The target is a Knr4/Smi1-like domain-containing protein from Gammaproteobacteria, possibly just one domain of it. Its binding site runs from acidic loops and strands across to a helix bearing tryptophan and isoleucine.

Target sequence: MSMNDIEKAIDIINSKPDEADFDGPKDDALIRAAEKTLGLSFPMTYRYFLEKLGCGDIAGQEFYGLIKSDFFNSSIPDAVWITMQVRKNSDLPDNYIIISSTGDGDYVVLNCTKLGIEAPVELWSPGVSGNQPAFKFLANDFGEFFYKQMQSIG

Starting design, a 64-residue minibinder: MEELLKRLERLLKTDPSFRKRFRAFKAFYQRMRGSLSEAELERPLSYLIERAERRAARRRRRRR

Predicted structure:
Amino acid sequence: MSMNDIEKAIDIINSKPDEADFDGPKDDALIRAAEKTLGLSFPMTYRYFLEKLGCGDIAGQEFYGLIKSDFFNSSIPDAVWITMQVRKNSDLPDNYIIISSTGDGDYVVLNCTKLGIEAPVELWSPGVSGNQPAFKFLANDFGEFFYKQMQSIG
Amino acid sequence: MEELLKRLERLLKTDPSFRKRFRAFKAFYQRMRGSLSEAELERPLSYLIERAERRAARRRRRRR
């Protein structure tokens, strides 16, 4: 578990206030409503991110999270909204949550389990050709992924 | 619609974080274009713009 990693990531964010724009804490009721809507349980480090930061961006890197309880009338960076839109219109399995996107049309996803433990972060390429793997490993969990992203900006 | 496009153009010129967010929205739009009506895409675009404008207004109110 990488709770230490996400705490270090938040320290980096706090050291760069001019580059960061996060919505701020989301309450437990909103988080539980999101889990119910998606049909899965958020891993601990992603839940902590929602509780502390909500959603937002730093140095041009955007991290999807929660905005409001009306998930169906929302947009990017609402993770519930984008995940539901993509599930409806693509082959994204129901155990995945979209938590970011790349500039080239791929998505960063959490491969969630029903056990409520930490979940791998993967790169999903929805328009794959031939026998290329659609999912590629990025990190053991959200906490590790988020910290790696924060380290990459300085 | 014309008013919305003017607001979009202003944000693209003035807000670097919005430019990156809009790039992600364009990628989403291209993927979903055959599956969603124009009205279904207009609502999330409107919300993206409105949200960016509210964030910019909050930043202006928070002086040092």
């Amino acid at each position: 578990m990488s709770m230490n990693d996400i705490e270090k990531a938040i320290d980096i964010i706090n050291s760069k206030p001019d580059e960061a724009d996060f919505d701020g804490p989301k309450d437990d009721a909103l988080i539980r409503a999101a889990e119910k809507t998606l049909g899965l349980s958020f891993p601990m480090t992603y839940r902590y991110f929602l509780e502390k930061l909500g959603c937002g961006d730093i140095a041009g890197q955007e991290f999807y999270g929660l905005i409001k309880s009306d998930f169906f009338n929302s947009s990017i960076p609402d993770a519930v909204w984008i995940t539901m839109q993509v599930r409806k219109n693509s082959d994204l399995p129901d155990n995945y949550i979209i938590i970011s996107s790349t500039g080239d049309g791929d998505y960063v996803v959490l491969n969630c389990t029903k056990l409520g433990i930490e979940a791998p972060v993967e790169l999903w390429s929805p328009g794959v050709s031939g026998n290329q793997p659609a999912f590629k490993f990025l990190a053991n969990d959200f906490g590790e992924f988020f910290y790696k992203q924060m380290q990459s900006i300085g | 619609m014309e008013e919305l496009l003017k607001r979009l153009e202003r944000l693209l010129k003035t807000d670097p974080s919005f430019r990156k967010r809009f790039r992600a929205f364009k990628a989403f739009y291209q993927r979903m274009r055959g599956s969603l009506s124009e009205a279904e895409l207009e609502r999330p675009l409107s919300y993206l713009i409105e949200r960016a404008e509210r964030r910019a207004a909050r930043r202006r109110r928070r002086r040092r």

All structures and binding outcomes here come from computer prediction, with nothing measured in a lab. Each round makes changes to the template, the best design so far, and is compared with it.

We begin with p.Arg31Pro + p.Tyr47Phe + p.Arg51Lys, and honestly, the prediction looks like a big step backward. No reliable pose emerges. In the template, Arg31 hydrogen-bonds to the backbone of target Gly105, Tyr47 rests on target Ile67, and Arg51 forms a salt bridge with target Asp23. Proline may disrupt the binder's second helix, but the three effects can't be separated.

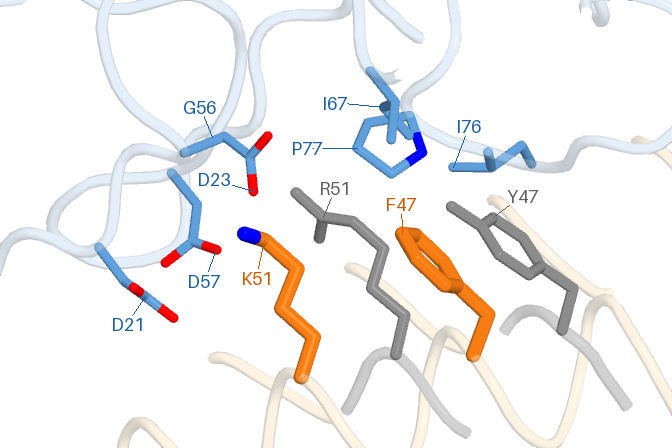
Binder changes p.Tyr47Phe and p.Arg51Lys near target Asp23, Ile67 and Pro77, with old side chains gray, new ones orange and target residues blue. In every panel, a dashed line is a polar contact in that particular model; some don't hold up in repeat predictions, and the text doesn't count them.

With p.Phe28Tyr + p.Arg31Val + p.Pro44Leu, my guess from the prediction is that binding weakens. Tyr28 keeps phenylalanine's contacts with target Trp81, Ile82 and Gln85. Val31, however, gives up target Gly105 and Pro126 and only grazes Ser90, while Leu44 loses proline's backbone hydrogen bond to target Ser75. Either loss could contribute.

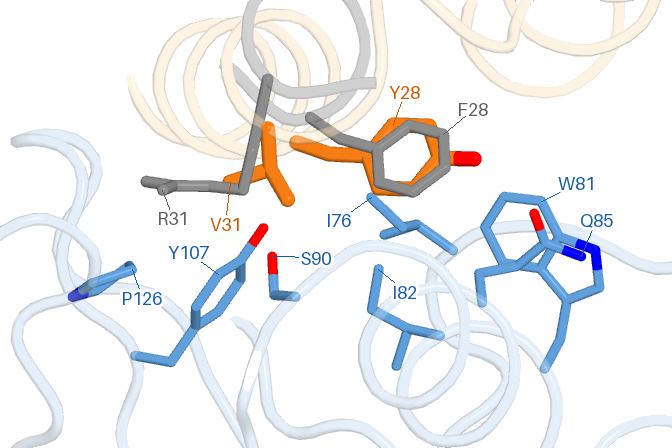
Binder changes p.Phe28Tyr and p.Arg31Val among target Trp81, Ile82, Ser90 and Pro126.

As a result of p.Phe25Leu + p.Arg43Asp + p.Arg55Glu, predicted affinity drops sharply. The model can't place this binder with confidence. In the template, Arg43 hydrogen-bonds to target Asn73 and Arg55 pairs with target Asp21 and Asp57. Turning both into acids plausibly invites repulsion, though the smaller side chain at binder position 25 may also matter.

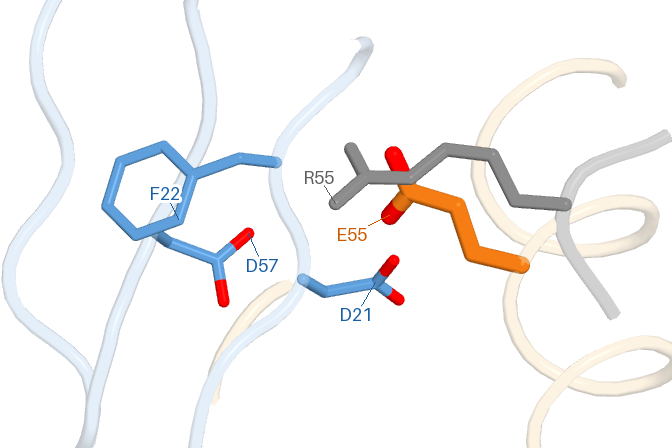
Binder change p.Arg55Glu beside target Asp21, Phe22 and Asp57.

If p.Arg21Glu is introduced, the computed verdict is essentially no change. The binder loses its salt bridges from this position to target Asp57 and Glu62, and the glutamate finds no steady partner. But the pose shifts, bringing binder Lys20 and Ala24 against target Gly103, which may compensate.

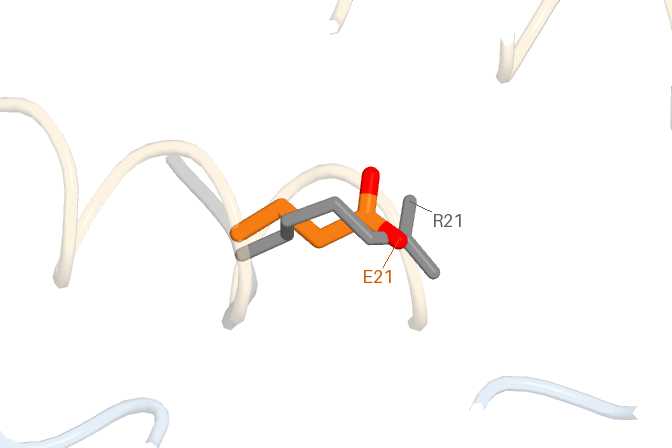
Binder change p.Arg21Glu, with the old binder overlaid on the new pose and no target residue near enough to draw.

The next change is p.Phe25Met, and the modelled hold on the target is looser. Binder Phe25 only brushes target Ser75 and Ile76, and methionine makes no lasting contact. Elsewhere, binder Pro44 loses its bond to target Ser75 and its packing on Trp81. Perhaps the rigid ring helps position its neighbors.

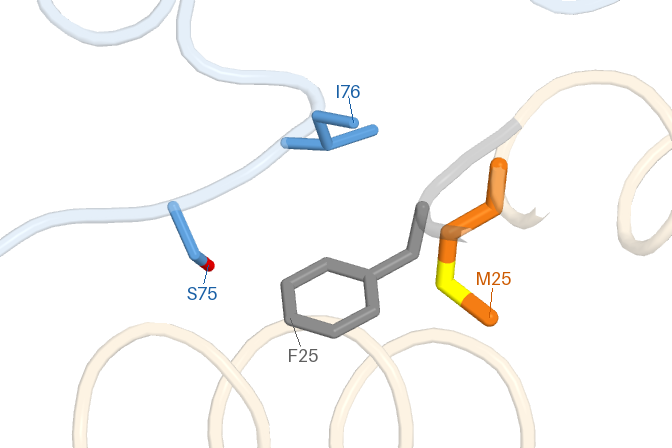
Binder change p.Phe25Met near target Ser75 and Ile76.

It would seem that p.Leu36Asn + p.Arg43Ser + p.Pro44Glu leaves predicted affinity much lower. There is no trustworthy pose to inspect. Serine probably can't match Arg43's reach to target Asn73, and glutamate brings a charge to where Pro44 lies against target Trp81. Binder Leu36 had only skimmed target Gln85, and its share is unknown.

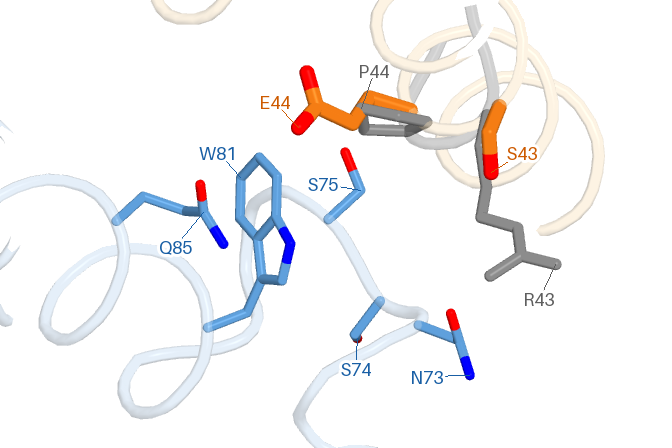
Binder changes p.Pro44Glu and p.Arg43Ser, overlaid on the template's pose near target Asn73, Ser75 and Trp81.

Honestly, the p.Phe25Lys mutant looks like a major setback in the model. This single change leaves the binder without a dependable pose. Trading the ring beside target Ile76 for a flexible, charged chain costs more than methionine did, suggesting that the position needs hydrophobic bulk despite its light contact.

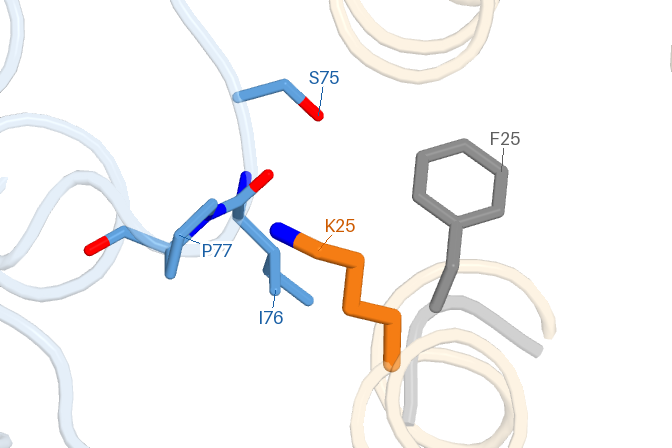
Binder change p.Phe25Lys, overlaid on the template's pose beside target Ser75, Ile76 and Pro77.

For p.Lys20Thr + p.Arg43Gln + p.Pro44Arg, my reading is that predicted binding weakens greatly. Again the placement is uncertain. The template's Lys20 lies on target Gly60, Arg43 on Asn73, and Pro44 on Ser75 and Trp81. Shortening the first two and putting a long, charged chain at the third could disturb all these contacts.

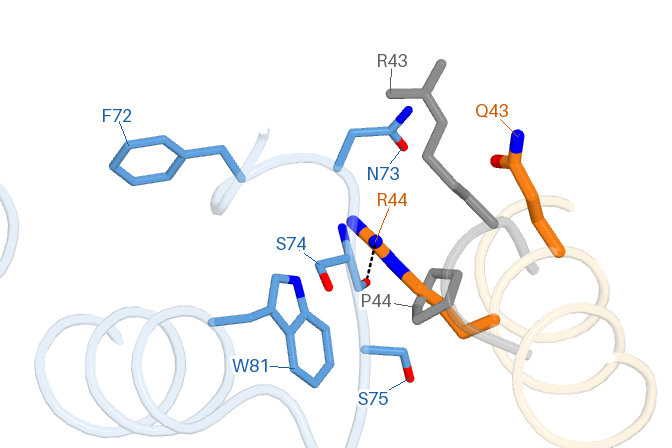
Binder changes p.Pro44Arg and p.Arg43Gln near target Asn73, Ser75 and Trp81.

Following p.Phe28Met, computed affinity decreases. Binder Phe28 packs against target Trp81, Ile82 and Gln85. In a shifted pose, methionine keeps Ile82 and picks up Ile76 but loses the other two. A broad aromatic face seems to suit this patch better than a slender hydrophobic chain.

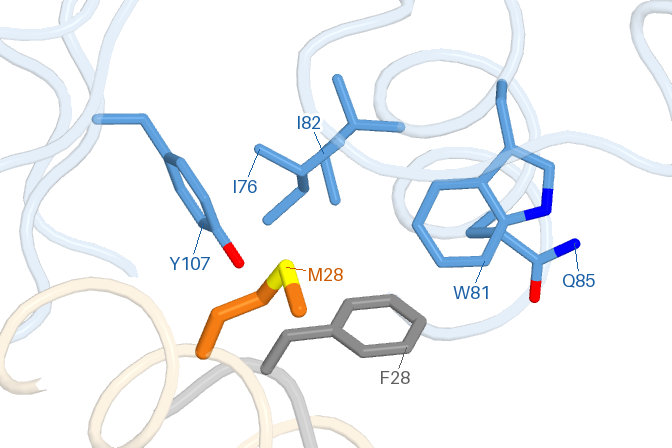
Binder change p.Phe28Met among target Ile76, Trp81, Ile82 and Gln85.

If p.Arg23Phe + p.Arg31Met + p.Leu36Tyr is introduced, the predicted verdict is impairment. Met31 packs on target Val86, Tyr107 and Pro126, and Tyr36 gains a hydrogen bond to target Gln85. Yet methionine can't supply arginine's bond to target Gly105, and Phe23 loses a faint touch on target Gly103. The added contacts apparently don't cover the cost.

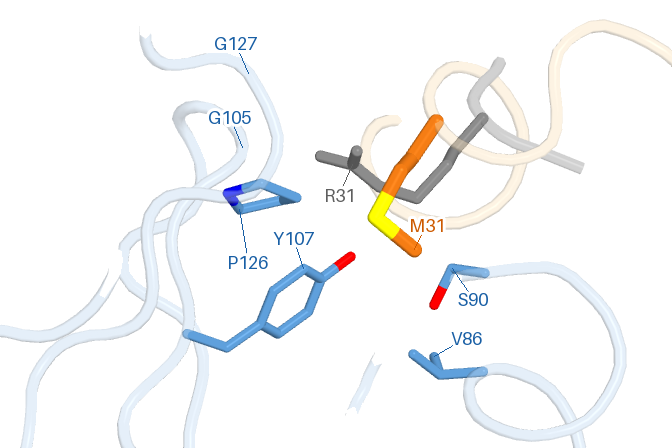
Binder change p.Arg31Met near target Val86, Gly105, Tyr107 and Pro126.

Next comes p.Arg31Ile + p.Tyr47Thr + p.Arg55Tyr, and the predicted grip is looser. Ile31 packs on target Tyr107 and Pro126 without bonding to Gly105. The small Thr47 keeps target Ser75 but loses Ile67, Lys68 and Ser74. Tyr55 exchanges salt bridges with target Asp21 and Asp57 for a hydrogen bond to Asp23. Any of these could be responsible.

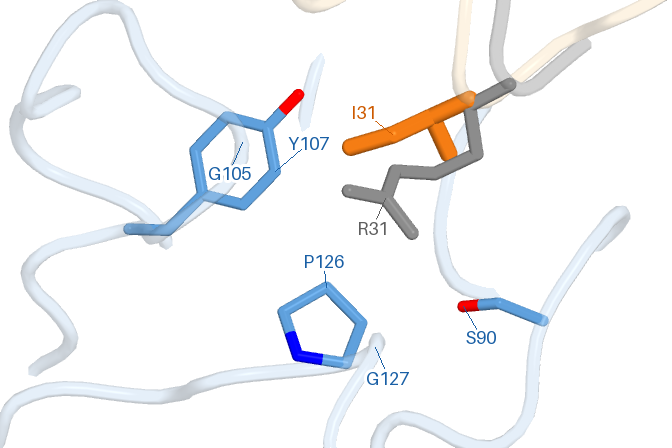
Binder change p.Arg31Ile near target Gly105, Tyr107 and Pro126.

It would seem that p.Lys20Arg + p.Gln30Arg + p.Pro44Ala leaves modelled affinity lower, though with some doubt. Binder position 30 has no steady contact before or after. Arg20 only grazes target Gly60, where lysine packed, and Ala44 hardly reaches target Ser75 and Trp81. Thinner packing is a possible explanation.

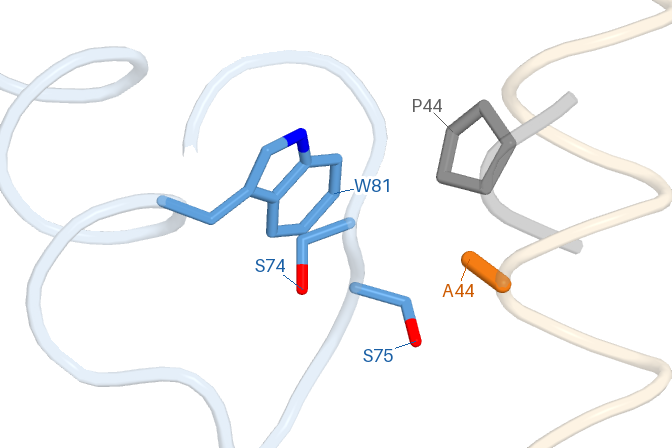
Binder change p.Pro44Ala beside target Ser74, Ser75 and Trp81.

Honestly, the p.Pro44Asn mutant looks like a large predicted improvement. Asn44 still packs on target Ser75 and Trp81, but replaces proline's bond to Ser75 with one to the backbone of target Ile76. The pose shifts, settling binder Ala24 on target Ser101 and Phe28 on Ile76, while Arg55 loses its salt bridge to target Asp21. A compact, neutral amide seems well suited to this loop. This variant becomes the template.

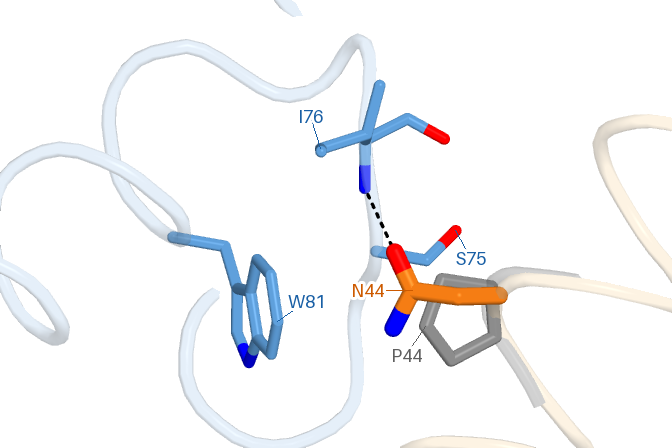
Binder change p.Pro44Asn near target Ser75, Ile76 and Trp81, with the old binder overlaid on the new pose.

My guess from the model is that p.Ser17Asp leaves binding about unchanged. Binder Ser17 now rests on target Ala59, and aspartate extends that contact to Gly60. The small addition brings no clear benefit, so the template keeps serine.

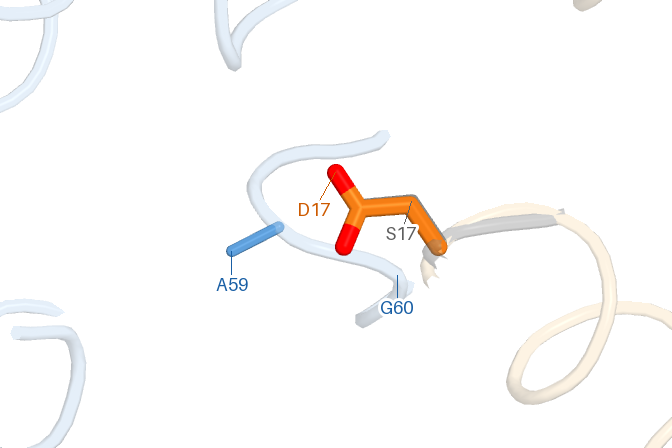
Binder change p.Ser17Asp beside target Ala59 and Gly60.

As a result of p.Asn44Asp, predicted affinity falls steeply. Aspartate has nearly the same shape and still packs on target Ser75 and Trp81, but the bond to the Ile76 backbone disappears. Asparagine's amide can donate a hydrogen bond, whereas a charged carboxylate cannot. That difference, along with the new charge, likely explains the drop.

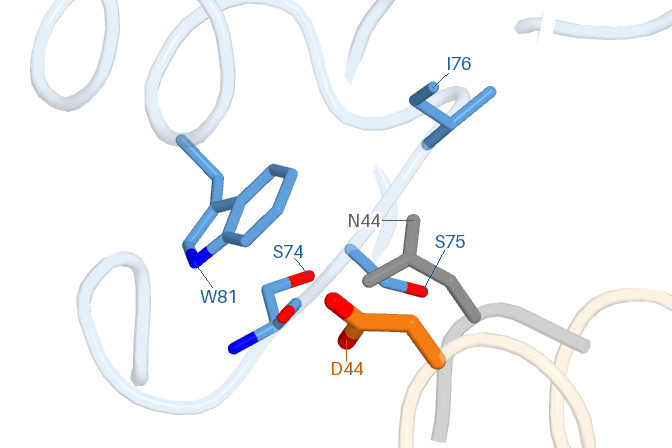
Binder change p.Asn44Asp near target Ser75, Ile76 and Trp81.

If p.Ser17Asp + p.Ser35Ala + p.Arg55Gln is introduced, the computed verdict is improvement. Asp17 again touches target Ala59 and Gly60, and Ala35 gives up serine's hydrogen bond to target Asn89. Gln55 trades a salt bridge with target Asp57 for hydrogen bonds to the backbone of target Pro17, Asp18 and Ala20. That fit is an appealing explanation, especially as Asp17 alone did little, but glutamine's effect isn't isolated. All three changes enter the template.

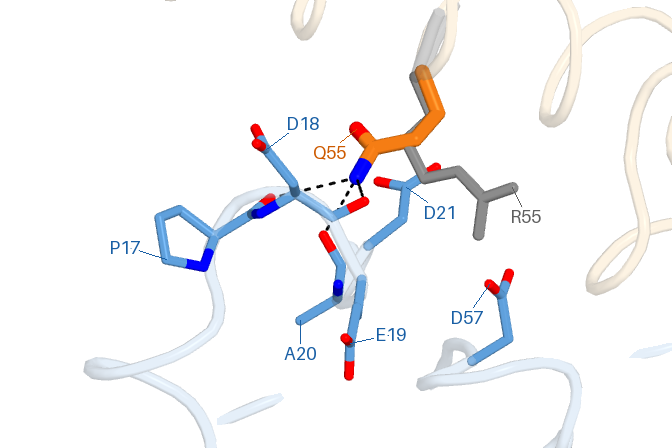
Binder change p.Arg55Gln near target Pro17, Asp18, Ala20 and Asp57.

The change is now p.Glu40Gln, and the modelled hold is neither tighter nor looser. Binder Glu40 packs on target Trp81, while glutamine only brushes Trp81 and Gln85. Neither the charge nor that contact appears essential, and glutamate stays.

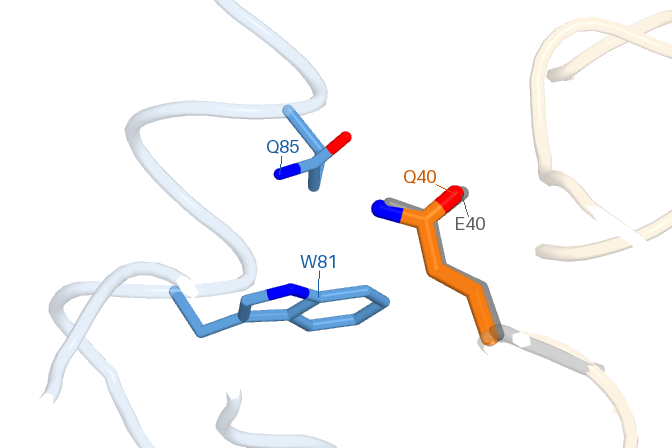
Binder change p.Glu40Gln beside target Trp81 and Gln85.

It would seem that p.Lys20Arg leaves predicted affinity about where it was. Arginine preserves lysine's bond to the backbone of target Ala59 and its packing on Gly60, then adds packing and a hydrogen bond with target Gln61. The contacts don't explain why this earns nothing, and the template keeps lysine.

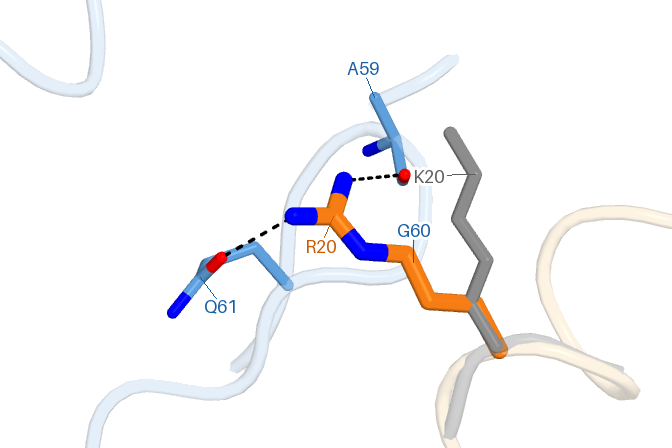
Binder change p.Lys20Arg beside target Ala59, Gly60 and Gln61.

The best design overall carries p.Ser17Asp + p.Ser35Ala + p.Pro44Asn + p.Arg55Gln. It is predicted to bind far better than the starting design, with a confidently modelled interface.

Final sequence: MEELLKRLERLLKTDPDFRKRFRAFKAFYQRMRGALSEAELERNLSYLIERAERQAARRRRRRR

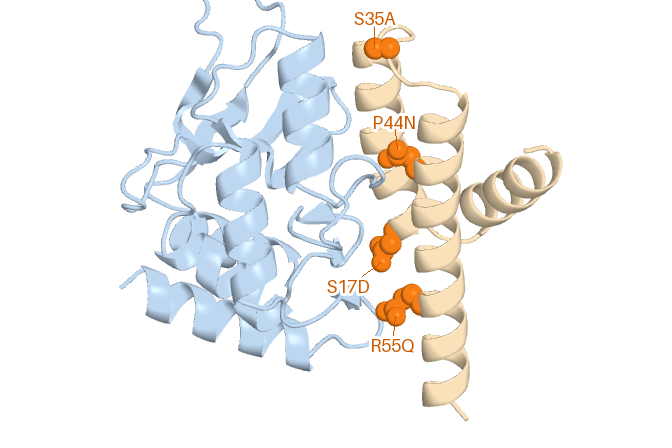
The whole final complex, with the target pale blue, the binder pale orange and side chains that differ from the start as orange spheres.

So what does this target want? Most clearly, the predictions favor asparagine at binder position 44, small enough to sit against target Ser75 and Trp81 and able to bond to the Ile76 backbone. They also favor phenylalanine at binder positions 25 and 28, the first against target Ile76 and the second on the patch formed by Ile76, Trp81, Ile82 and Tyr107.

Around that center, the favored design uses binder Arg31 to reach the backbone of target Gly105 and Pro126, Arg43 to meet target Asn73 and Ser74, and Tyr47 to cover target Ile67 and Pro77. Binder Arg51 pairs with target Asp21, Asp23 and Asp57, while the neutral Gln55 bonds to nearby target backbone. These preferences are less certain, because those positions only changed alongside others. Binder positions 17, 20 and 40, and position 21 in the starting design, tolerate the swaps tried.

The predictions argue against aspartate at binder position 44, methionine at 25 or 28, and especially lysine at 25. Although the site is rich in acids, they seem to reward well-placed aromatic rings and hydrogen bonds to the target's backbone more than sheer positive charge.